Client: The target is General stress protein from Bacillaceae, possibly just one domain of it: MNIQQLQSQKDFEQALETNEQFFLLKHSLTCPISSTAKQAYERFAETTRTPTYILHVQEARDLSQQIANSHDVKHESPQILQFKDHEVVWHTSHWNITPDSLERADDQS

The starting nanobody, numbered sequentially like the target, is: QVQLQESGGGLVQPGGSLRLSCAASGSTSSIYGMGWYRQPPGKQREWVATISLAGTAYYADSVKGRFAISRDNAKNTVYLQMNDLKPEDTAVYYCNAEDYDYESWGQGTQVTVSS

In silico complex, binder last:
Amino acid sequence: MNIQQLQSQKDFEQALETNEQFFLLKHSLTCPISSTAKQAYERFAETTRTPTYILHVQEARDLSQQIANSHDVKHESPQILQFKDHEVVWHTSHWNITPDSLERADDQS
Amino acid sequence: QVQLQESGGGLVQPGGSLRLSCAASGSTSSIYGMGWYRQPPGKQREWVATISLAGTAYYADSVKGRFAISRDNAKNTVYLQMNDLKPEDTAVYYCNAEDYDYESWGQGTQVTVSS
Repeated sequence: MNIQQLQSQKDFEQALETNEQFFLLKHSLTCPISSTAKQAYERFAETTRTPTYILHVQEARDLSQQIANSHDVKHESPQILQFKDHEVVWHTSHWNITPDSLERADDQS
Repeated sequence: QVQLQESGGGLVQPGGSLRLSCAASGSTSSIYGMGWYRQPPGKQREWVATISLAGTAYYADSVKGRFAISRDNAKNTVYLQMNDLKPEDTAVYYCNAEDYDYESWGQGTQVTVSS
């Protein structure tokens, strides 16, 4: 599946309305470990049936902060959040973003 | 704990130039990126430019070709050279520093482009 980019609060609200469940990667252009996390996420996206989204923290800083505040999940870089029924049900960050951790989160009901 | 101090803002005519500076102090060893954001009057804060430790620069489309970000690692200082300034560039400019677990912000410096 293609990874879809969120740029605005409106894009995020559309993702919530369209999907019962989805993943979101917060990706930083300058964070040294973000590229490794993004590669793991890209591999995961090739095999999952769950929708996959990305935001670019620099371009979408306000959206990133709104998500952290609205769902009470501290911002970290890089960071994955899993949404189900409009709530964050799982999140992880930094070196914990791996194909295995993503697959485990995806397999949970 | 990182403290950021911006300087270099002011009033300038359209077509003019300004150079902003941001000095970082405190616990700077985990910062992996520094950049600039701006908040125009009555609008949301928007990204302007970011530079990595390695010196790779990234720009918003609205400022490409007119603004240049650079850094002096010895001084823990980042600069924003703003050329060909337009009234639309009027904003409070904020310096930002990025860490794996948080981000730090300066208090802002006003840039006003007006004839």

Consultant: All the structures and binding outcomes here are computed predictions, and none comes from an assay.

Client: Is Gly33Tyr, in the binder's CDR1, an upgrade?

Consultant: No, it is predicted to be a large downgrade. Gly33 only grazes the target's Thr30, and with tyrosine there no reliable complex emerges. Glycine has no side chain, so the likely problem is a lack of room for a ring.

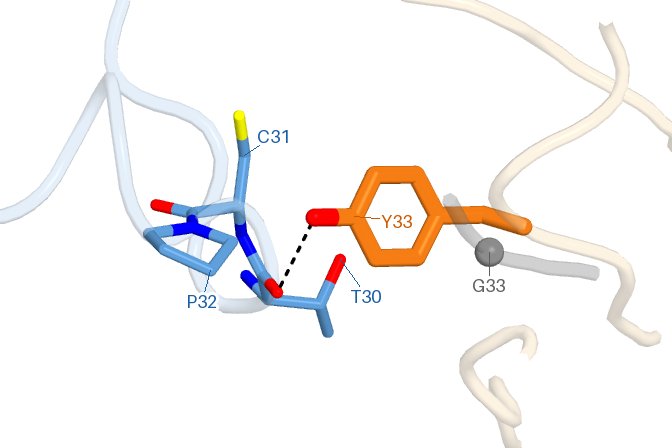
Gly33Tyr near the target's Thr30, Cys31 and Pro32, with the old residue in gray, the new in orange and target residues in blue. Each close-up shows one of several predicted models, with close polar atoms joined by dashes; some don't hold up in repeat predictions, and the text doesn't count them.

Client: After Ile51Gln in CDR2, how well does the nanobody bind?

Consultant: Probably about as well as before. Either side chain has only marginal contact with the target's Thr30. The binder's Tyr58 gains a hydrogen bond to the backbone of target Leu29, with no evident benefit, so the starting design remains the current lead.

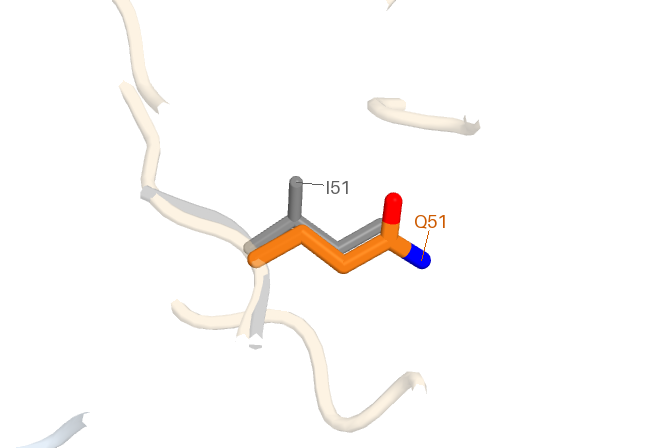
Ile51Gln, with no target residue near enough to be drawn.

Client: Is Tyr32Phe, in CDR1, expected to keep, gain or lose binding?

Consultant: It is likely to gain binding, and it becomes the current lead. Tyr32 lies against the target's Thr30, Cys31 and Pro32 and hydrogen-bonds to Ser77. Phenylalanine keeps that packing and rests against Ser77 instead, while the binder's Glu98 gains a hydrogen bond to target Ser28. The ring seems to be what matters, and the hydroxyl may not repay the cost of shedding its water.

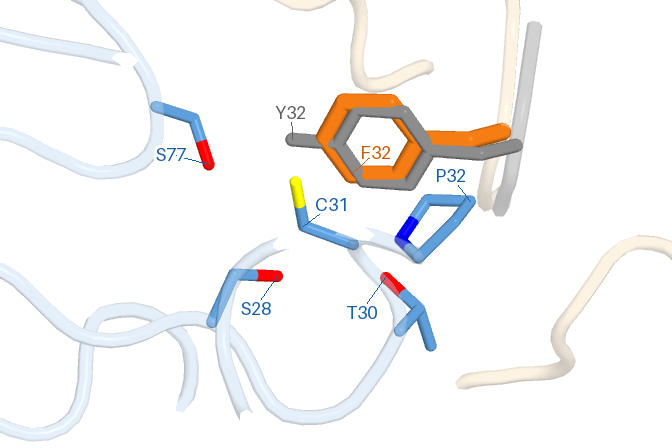
Tyr32Phe with the target's Ser28, Thr30, Cys31, Pro32 and Ser77.

Client: Does Tyr100Ala, in CDR3, make this a better binder?

Consultant: No, a far worse one in the prediction. Tyr100 covers the target's Cys31, Pro32, Ile33 and His94. Alanine keeps the backbone hydrogen bonds to Ser77 and His94 but packs only against His94. Elsewhere, the binder's Arg45 loses its salt bridge with target Asp62. Backbone bonding apparently cannot make up for uncovering that nonpolar patch.

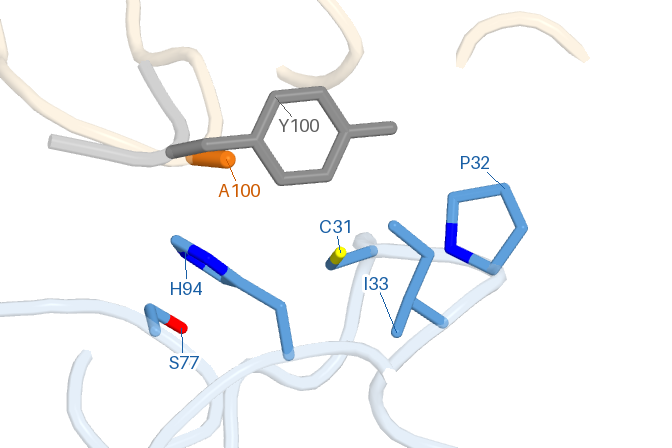
Tyr100Ala with the target's Cys31, Pro32, Ile33, Ser77 and His94.

Client: Compared with the current lead, does Asp99Leu in CDR3 improve binding?

Consultant: No, predicted binding is on a par, and the mutation is not kept. Aspartate and leucine alike merely brush the target's Ser77. Swapping a charge for a hydrophobic group presumably matters little when the side chain is so little engaged.

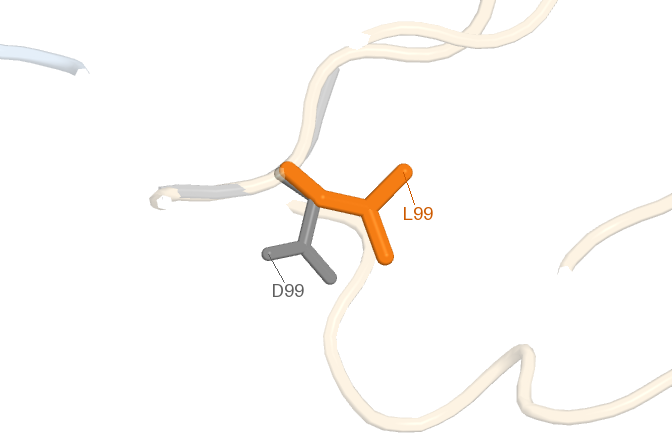
Asp99Leu, which has no target residue close enough to show.

Client: Is Ser52Tyr, in CDR2, an upgrade?

Consultant: No, it is computed to be a major downgrade. The small Ser52 sits against the target's Thr30, and the tyrosine variant has no trustworthy binding pose. As at binder position 33, a bulky ring probably crowds the loop that carries Thr30.

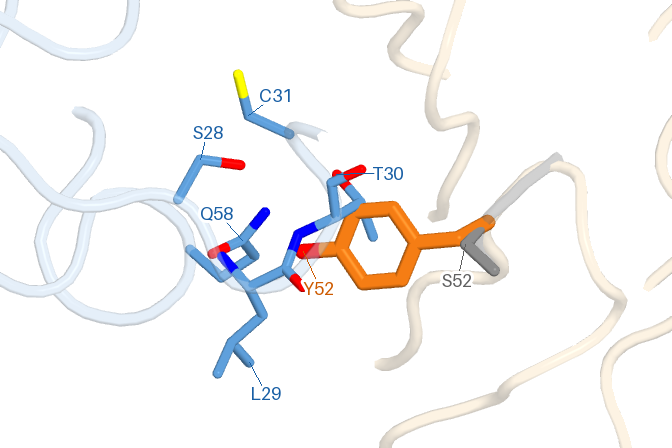
Ser52Tyr overlaid on the current lead's pose, with the target's Ser28, Leu29, Thr30, Cys31 and Gln58.

Client: After Phe32Ile, how well does the nanobody bind?

Consultant: Probably less well than before. Isoleucine still meets the target's Cys31 and Pro32 but loses Thr30 and Ser77. The binder's Asp101 gains contacts with target Glu76 and Ser77, while its Tyr58, Asn96 and Glu98 give up contacts with target Thr30, Arg61 and Ser28, respectively. A shorter, branched side chain seems unable to span the surface that a flat ring covers.

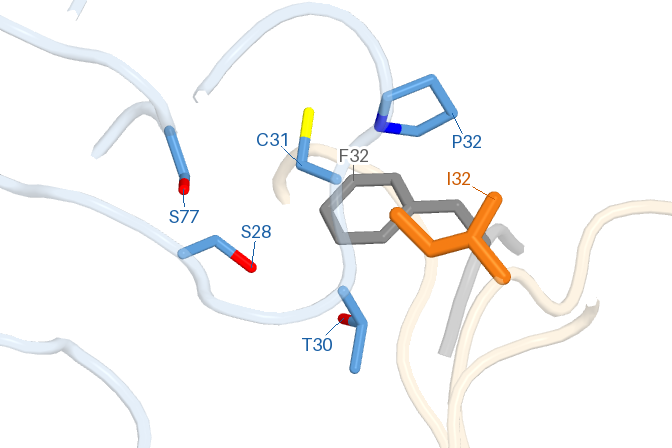
Phe32Ile with the target's Ser28, Thr30, Cys31, Pro32 and Ser77.

Client: Should Tyr102His, in CDR3, keep, gain or lose binding?

Consultant: It is likely to keep it. Both rings only skim the target's Lys74, which suggests a peripheral position. The neighboring binder residue Glu103 picks up contact with target His75, but the current lead stays as it is.

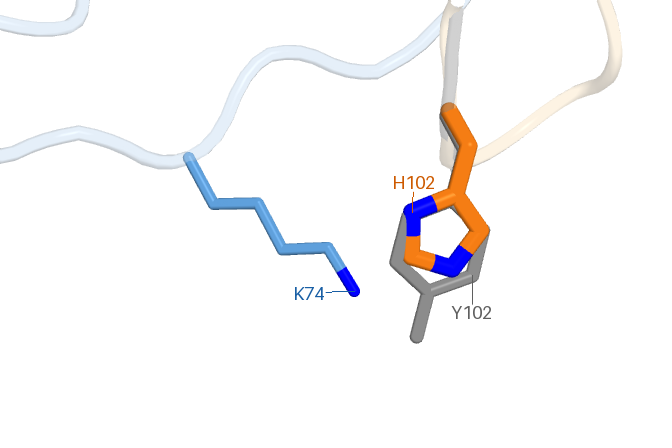
Tyr102His beside the target's Lys74.

Client: Does Glu98Leu, in CDR3, make it a better binder?

Consultant: No, it is predicted to be much worse. Glu98 forms a salt bridge with the target's Arg61 and hydrogen bonds with Ser28, Thr30 and Gln58. Leucine's side chain can do neither, and no dependable complex is found. It probably leaves those polar groups covered without a partner.

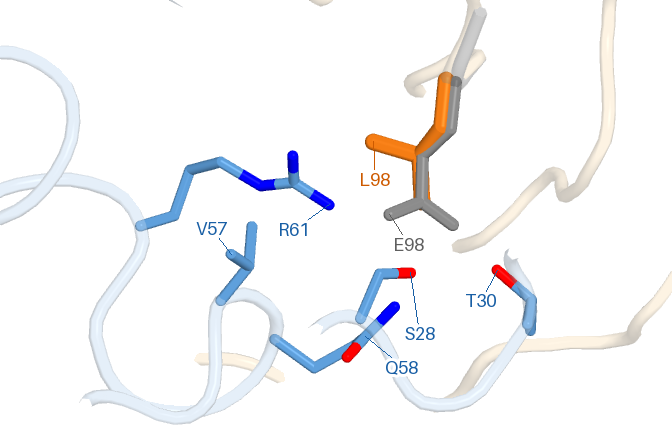
Glu98Leu superimposed on the current lead's pose, with the target's Ser28, Thr30, Val57, Gln58 and Arg61.

Client: Against the current lead, does Asp101Ser in CDR3 improve binding?

Consultant: No, computed binding is level, so Asp101 stays. It sits near the target's Glu76, another negative charge, and serine replaces that pairing with a hydrogen bond. Meanwhile the binder's Glu98 loses its bond to target Ser28. The changes may cancel, or the repulsion may be mild to begin with.

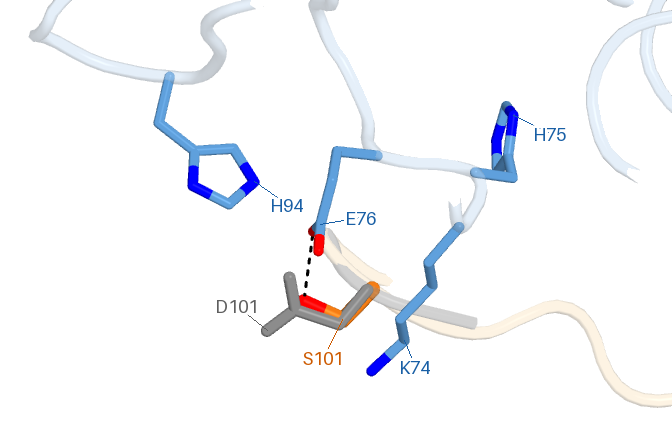
Asp101Ser with the target's Lys74, His75, Glu76 and His94.

Client: Is Phe32Trp an upgrade?

Consultant: No, the prediction is a steep downgrade. Of the target's Thr30, Cys31, Pro32 and Ser77, tryptophan retains only Pro32, and the binder's Tyr100 loses its own contact with that proline. A new hydrogen bond from binder Tyr58 to the backbone of target Leu29 does not compensate. The double ring appears too large for a site that suits phenylalanine.

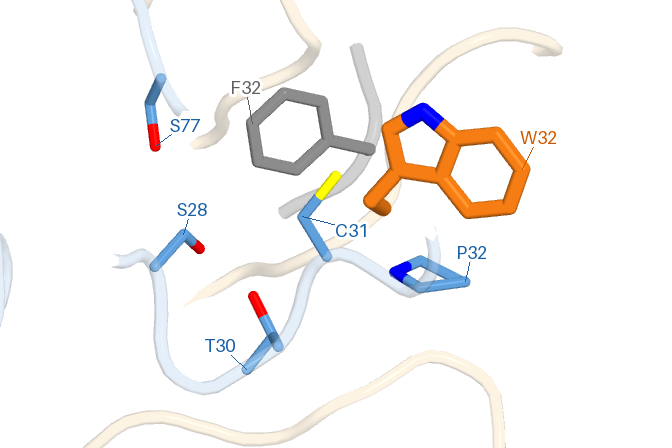
Phe32Trp with the target's Ser28, Thr30, Cys31, Pro32 and Ser77.

Client: After Glu98Asp, how well does it bind?

Consultant: Probably better than before, and this becomes the current lead, with Phe32 retained. Aspartate keeps the salt bridge to the target's Arg61 but gives up the hydrogen bonds to Ser28, Thr30 and Gln58. The binder's Asn96 also loses its bond to Arg61, while its Arg45 and the backbone of its Asp101 gain bonds to target Gln65 and Lys74, respectively. The contacts alone do not explain the gain, though a shorter acid may let the surfaces settle together more comfortably.

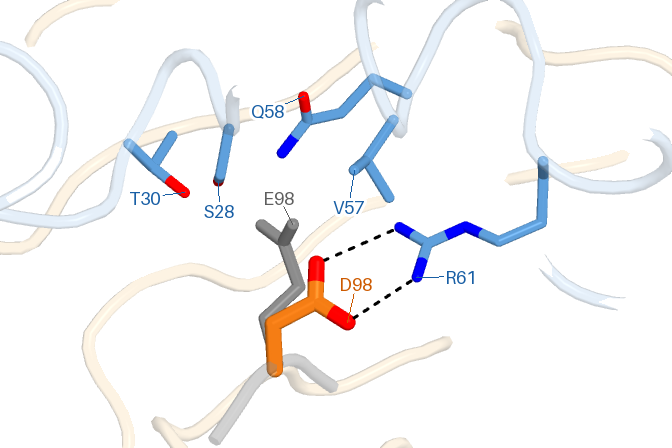
Glu98Asp with the target's Ser28, Thr30, Val57, Gln58 and Arg61.

Client: Would you expect Asp98Gln to keep, gain or lose binding?

Consultant: It is likely to lose a great deal. The salt bridge from Asp98 to the target's Arg61 is no longer possible, and no convincing pose remains. Glutamine is about the size of the original glutamate and can still hydrogen-bond, which points to the negative charge as the essential feature.

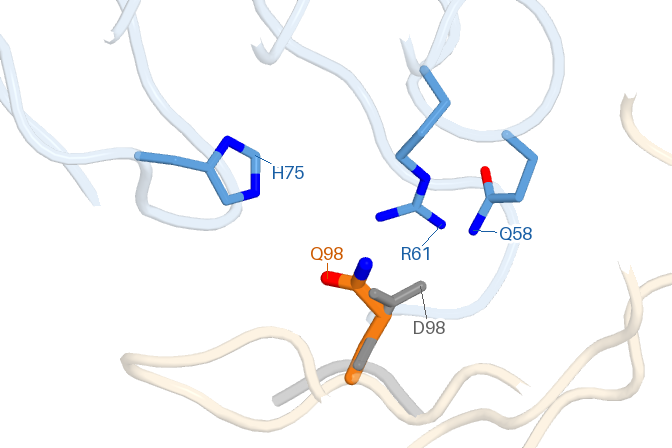
Asp98Gln placed on the current lead's pose, with the target's Gln58, Arg61 and His75.

Client: Does Tyr100Met make the nanobody a better binder?

Consultant: No, it is modelled as far worse. Methionine holds on to the target's Ile33 but loses Cys31, Pro32 and His94, along with the backbone hydrogen bonds to Ser77 and His94. The binder's Phe32, Arg45 and Trp47 lose contacts too. A flexible hydrophobic chain seems a poor substitute for a rigid ring that steadies the loop.

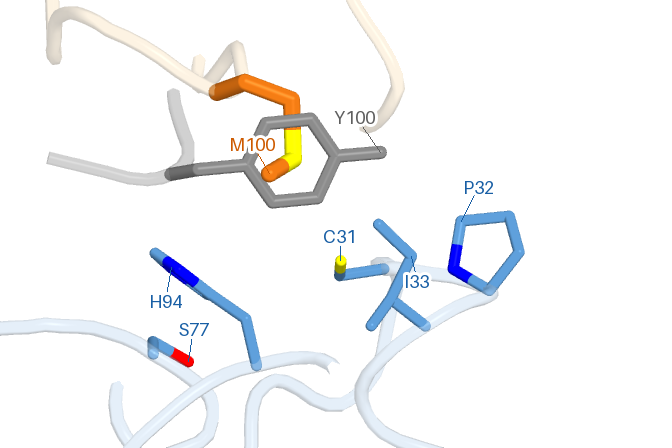
Tyr100Met with the target's Cys31, Pro32, Ile33, Ser77 and His94.

Client: Relative to the current lead, does Asp98Tyr improve binding?

Consultant: No, predicted binding declines sharply, and the nanobody cannot be placed with confidence. Aromatic rings can stack with arginine, but tyrosine apparently cannot replace the salt bridge to the target's Arg61. Its bulk may add to the problem, although the smaller neutral residues tried here fare poorly too.

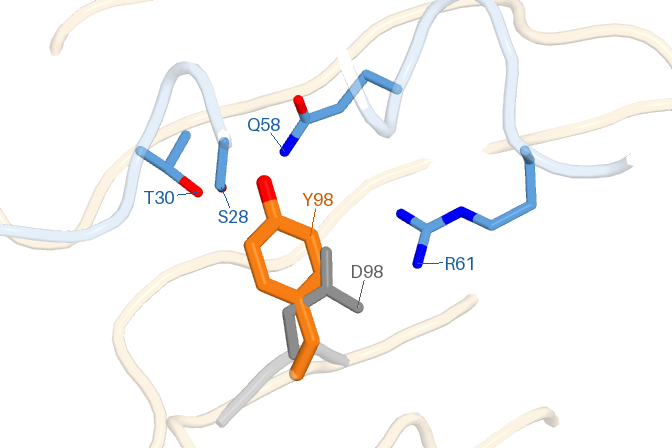
Asp98Tyr laid over the current lead's pose, with the target's Ser28, Thr30, Gln58 and Arg61.

Client: Is Tyr100Ile an upgrade?

Consultant: No, a large downgrade is predicted. Isoleucine keeps only the packing against the target's His94, and the backbone hydrogen bonds disappear. The binder's Phe32 also comes away from target Pro32 and Ser77. Alanine, methionine and isoleucine each cost Phe32 its contact with Ser77, so the rings at binder positions 32 and 100 probably support each other.

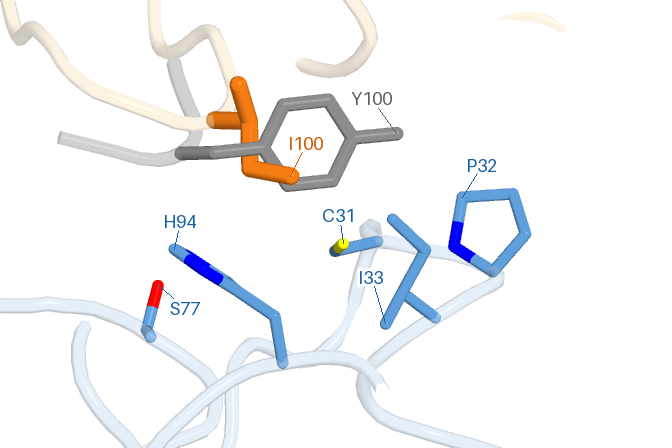
Tyr100Ile with the target's Cys31, Pro32, Ile33, Ser77 and His94.

Client: After Asp101Ser, now alongside Asp98, how well does it bind?

Consultant: Probably about as well as the current lead, which is unchanged. The backbone bond to the target's Lys74 survives, and serine again hydrogen-bonds to Glu76. Nothing is lost elsewhere this time, which suggests that the like-charge pairing costs little, perhaps because water screens it.

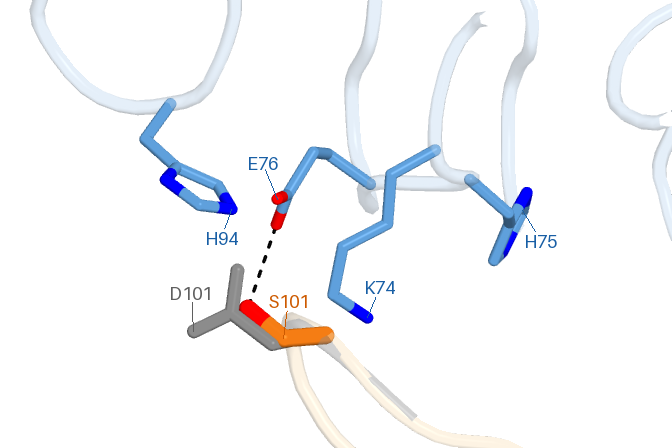
Asp101Ser in the Asp98 background, with the target's Lys74, His75, Glu76 and His94.

Client: Is Glu103Ser, in CDR3, expected to keep, gain or lose binding?

Consultant: It is likely to lose binding by a wide margin. Glu103 lies against the target's Arg61 and His75, forms a salt bridge with Arg61 and hydrogen-bonds to Gln65. Serine offers only a hydrogen bond to Arg61, and the binder's Phe32, Arg45 and Tyr100 lose contacts as well. Both charge and reach probably matter, though this mutation cannot separate them.

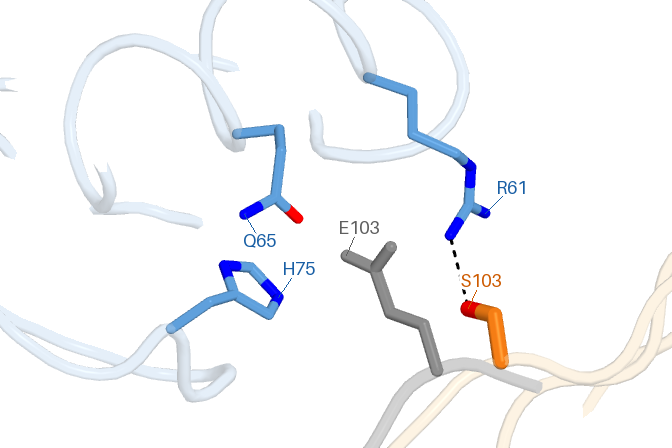
Glu103Ser with the target's Arg61, Gln65 and His75.

Client: Does Asn96Glu, in CDR3, make it a better binder?

Consultant: No, a worse one by the prediction. Asn96 hardly meets the target's Arg61, whereas glutamate presses against it and forms a salt bridge. However, the binder's Asp101 loses its backbone bond to target Lys74. With the binder's Asp98 and Glu103 already paired with Arg61, another acid may repel them and unsettle the loop.

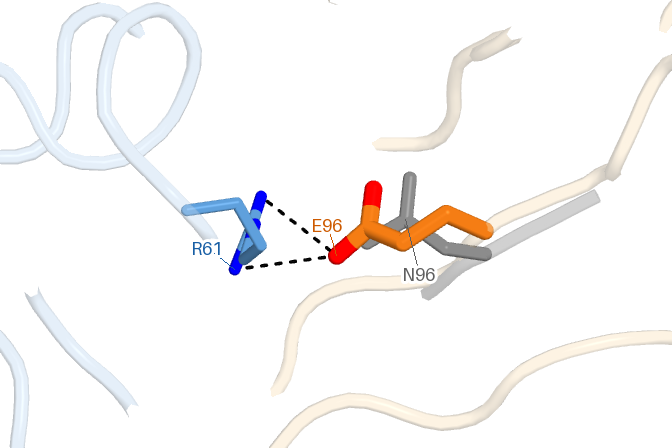
Asn96Glu beside the target's Arg61.

Client: Which design comes out best overall?

Consultant: Tyr32Phe + Glu98Asp, which has a confidently modelled interface and is predicted to bind far better than the starting nanobody. Its sequence is: QVQLQESGGGLVQPGGSLRLSCAASGSTSSIFGMGWYRQPPGKQREWVATISLAGTAYYADSVKGRFAISRDNAKNTVYLQMNDLKPEDTAVYYCNADDYDYESWGQGTQVTVSS

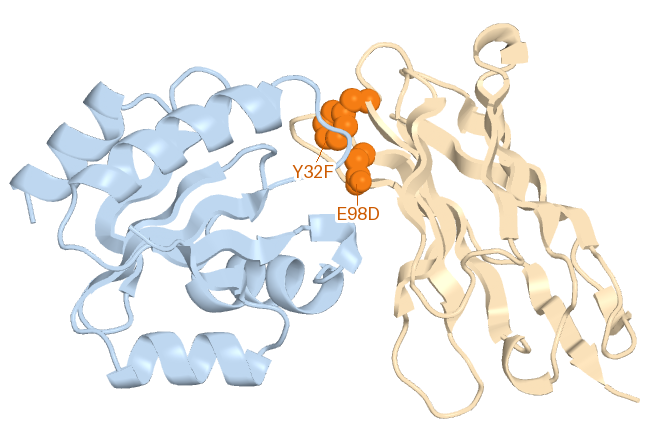
The whole final complex, with the target in pale blue, the binder in pale orange and the side chains that differ from the start as orange spheres.

Client: What does this target want from a binder?

Consultant: The predictions favor negative charge around the target's Arg61. That means an acid at binder position 98, preferably aspartate, together with Glu103. Neutral replacements at either position fare badly, yet a further acid at 96 is also unfavorable.

They also favor single aromatic rings over the target's Cys31 and Pro32. Phenylalanine does best among the residues tried at binder position 32, where isoleucine seems too short and tryptophan too big. Tyr100 extends the coverage to target Ile33 and His94 while its backbone bonds to Ser77, and none of the nonaromatic replacements comes close.

The binder's framework completes the modelled interface, with Tyr37 and Trp105 against target Arg61, Arg45 paired with Asp62, and Trp47 against Leu29, Gln58 and Glu59, although no candidate tests those positions. Binder positions 51, 99, 101 and 102 tolerate the mutations tried but gain nothing. Near the target's Thr30, the predictions favor keeping the binder's small Gly33 and Ser52 and avoiding bulky rings at either position.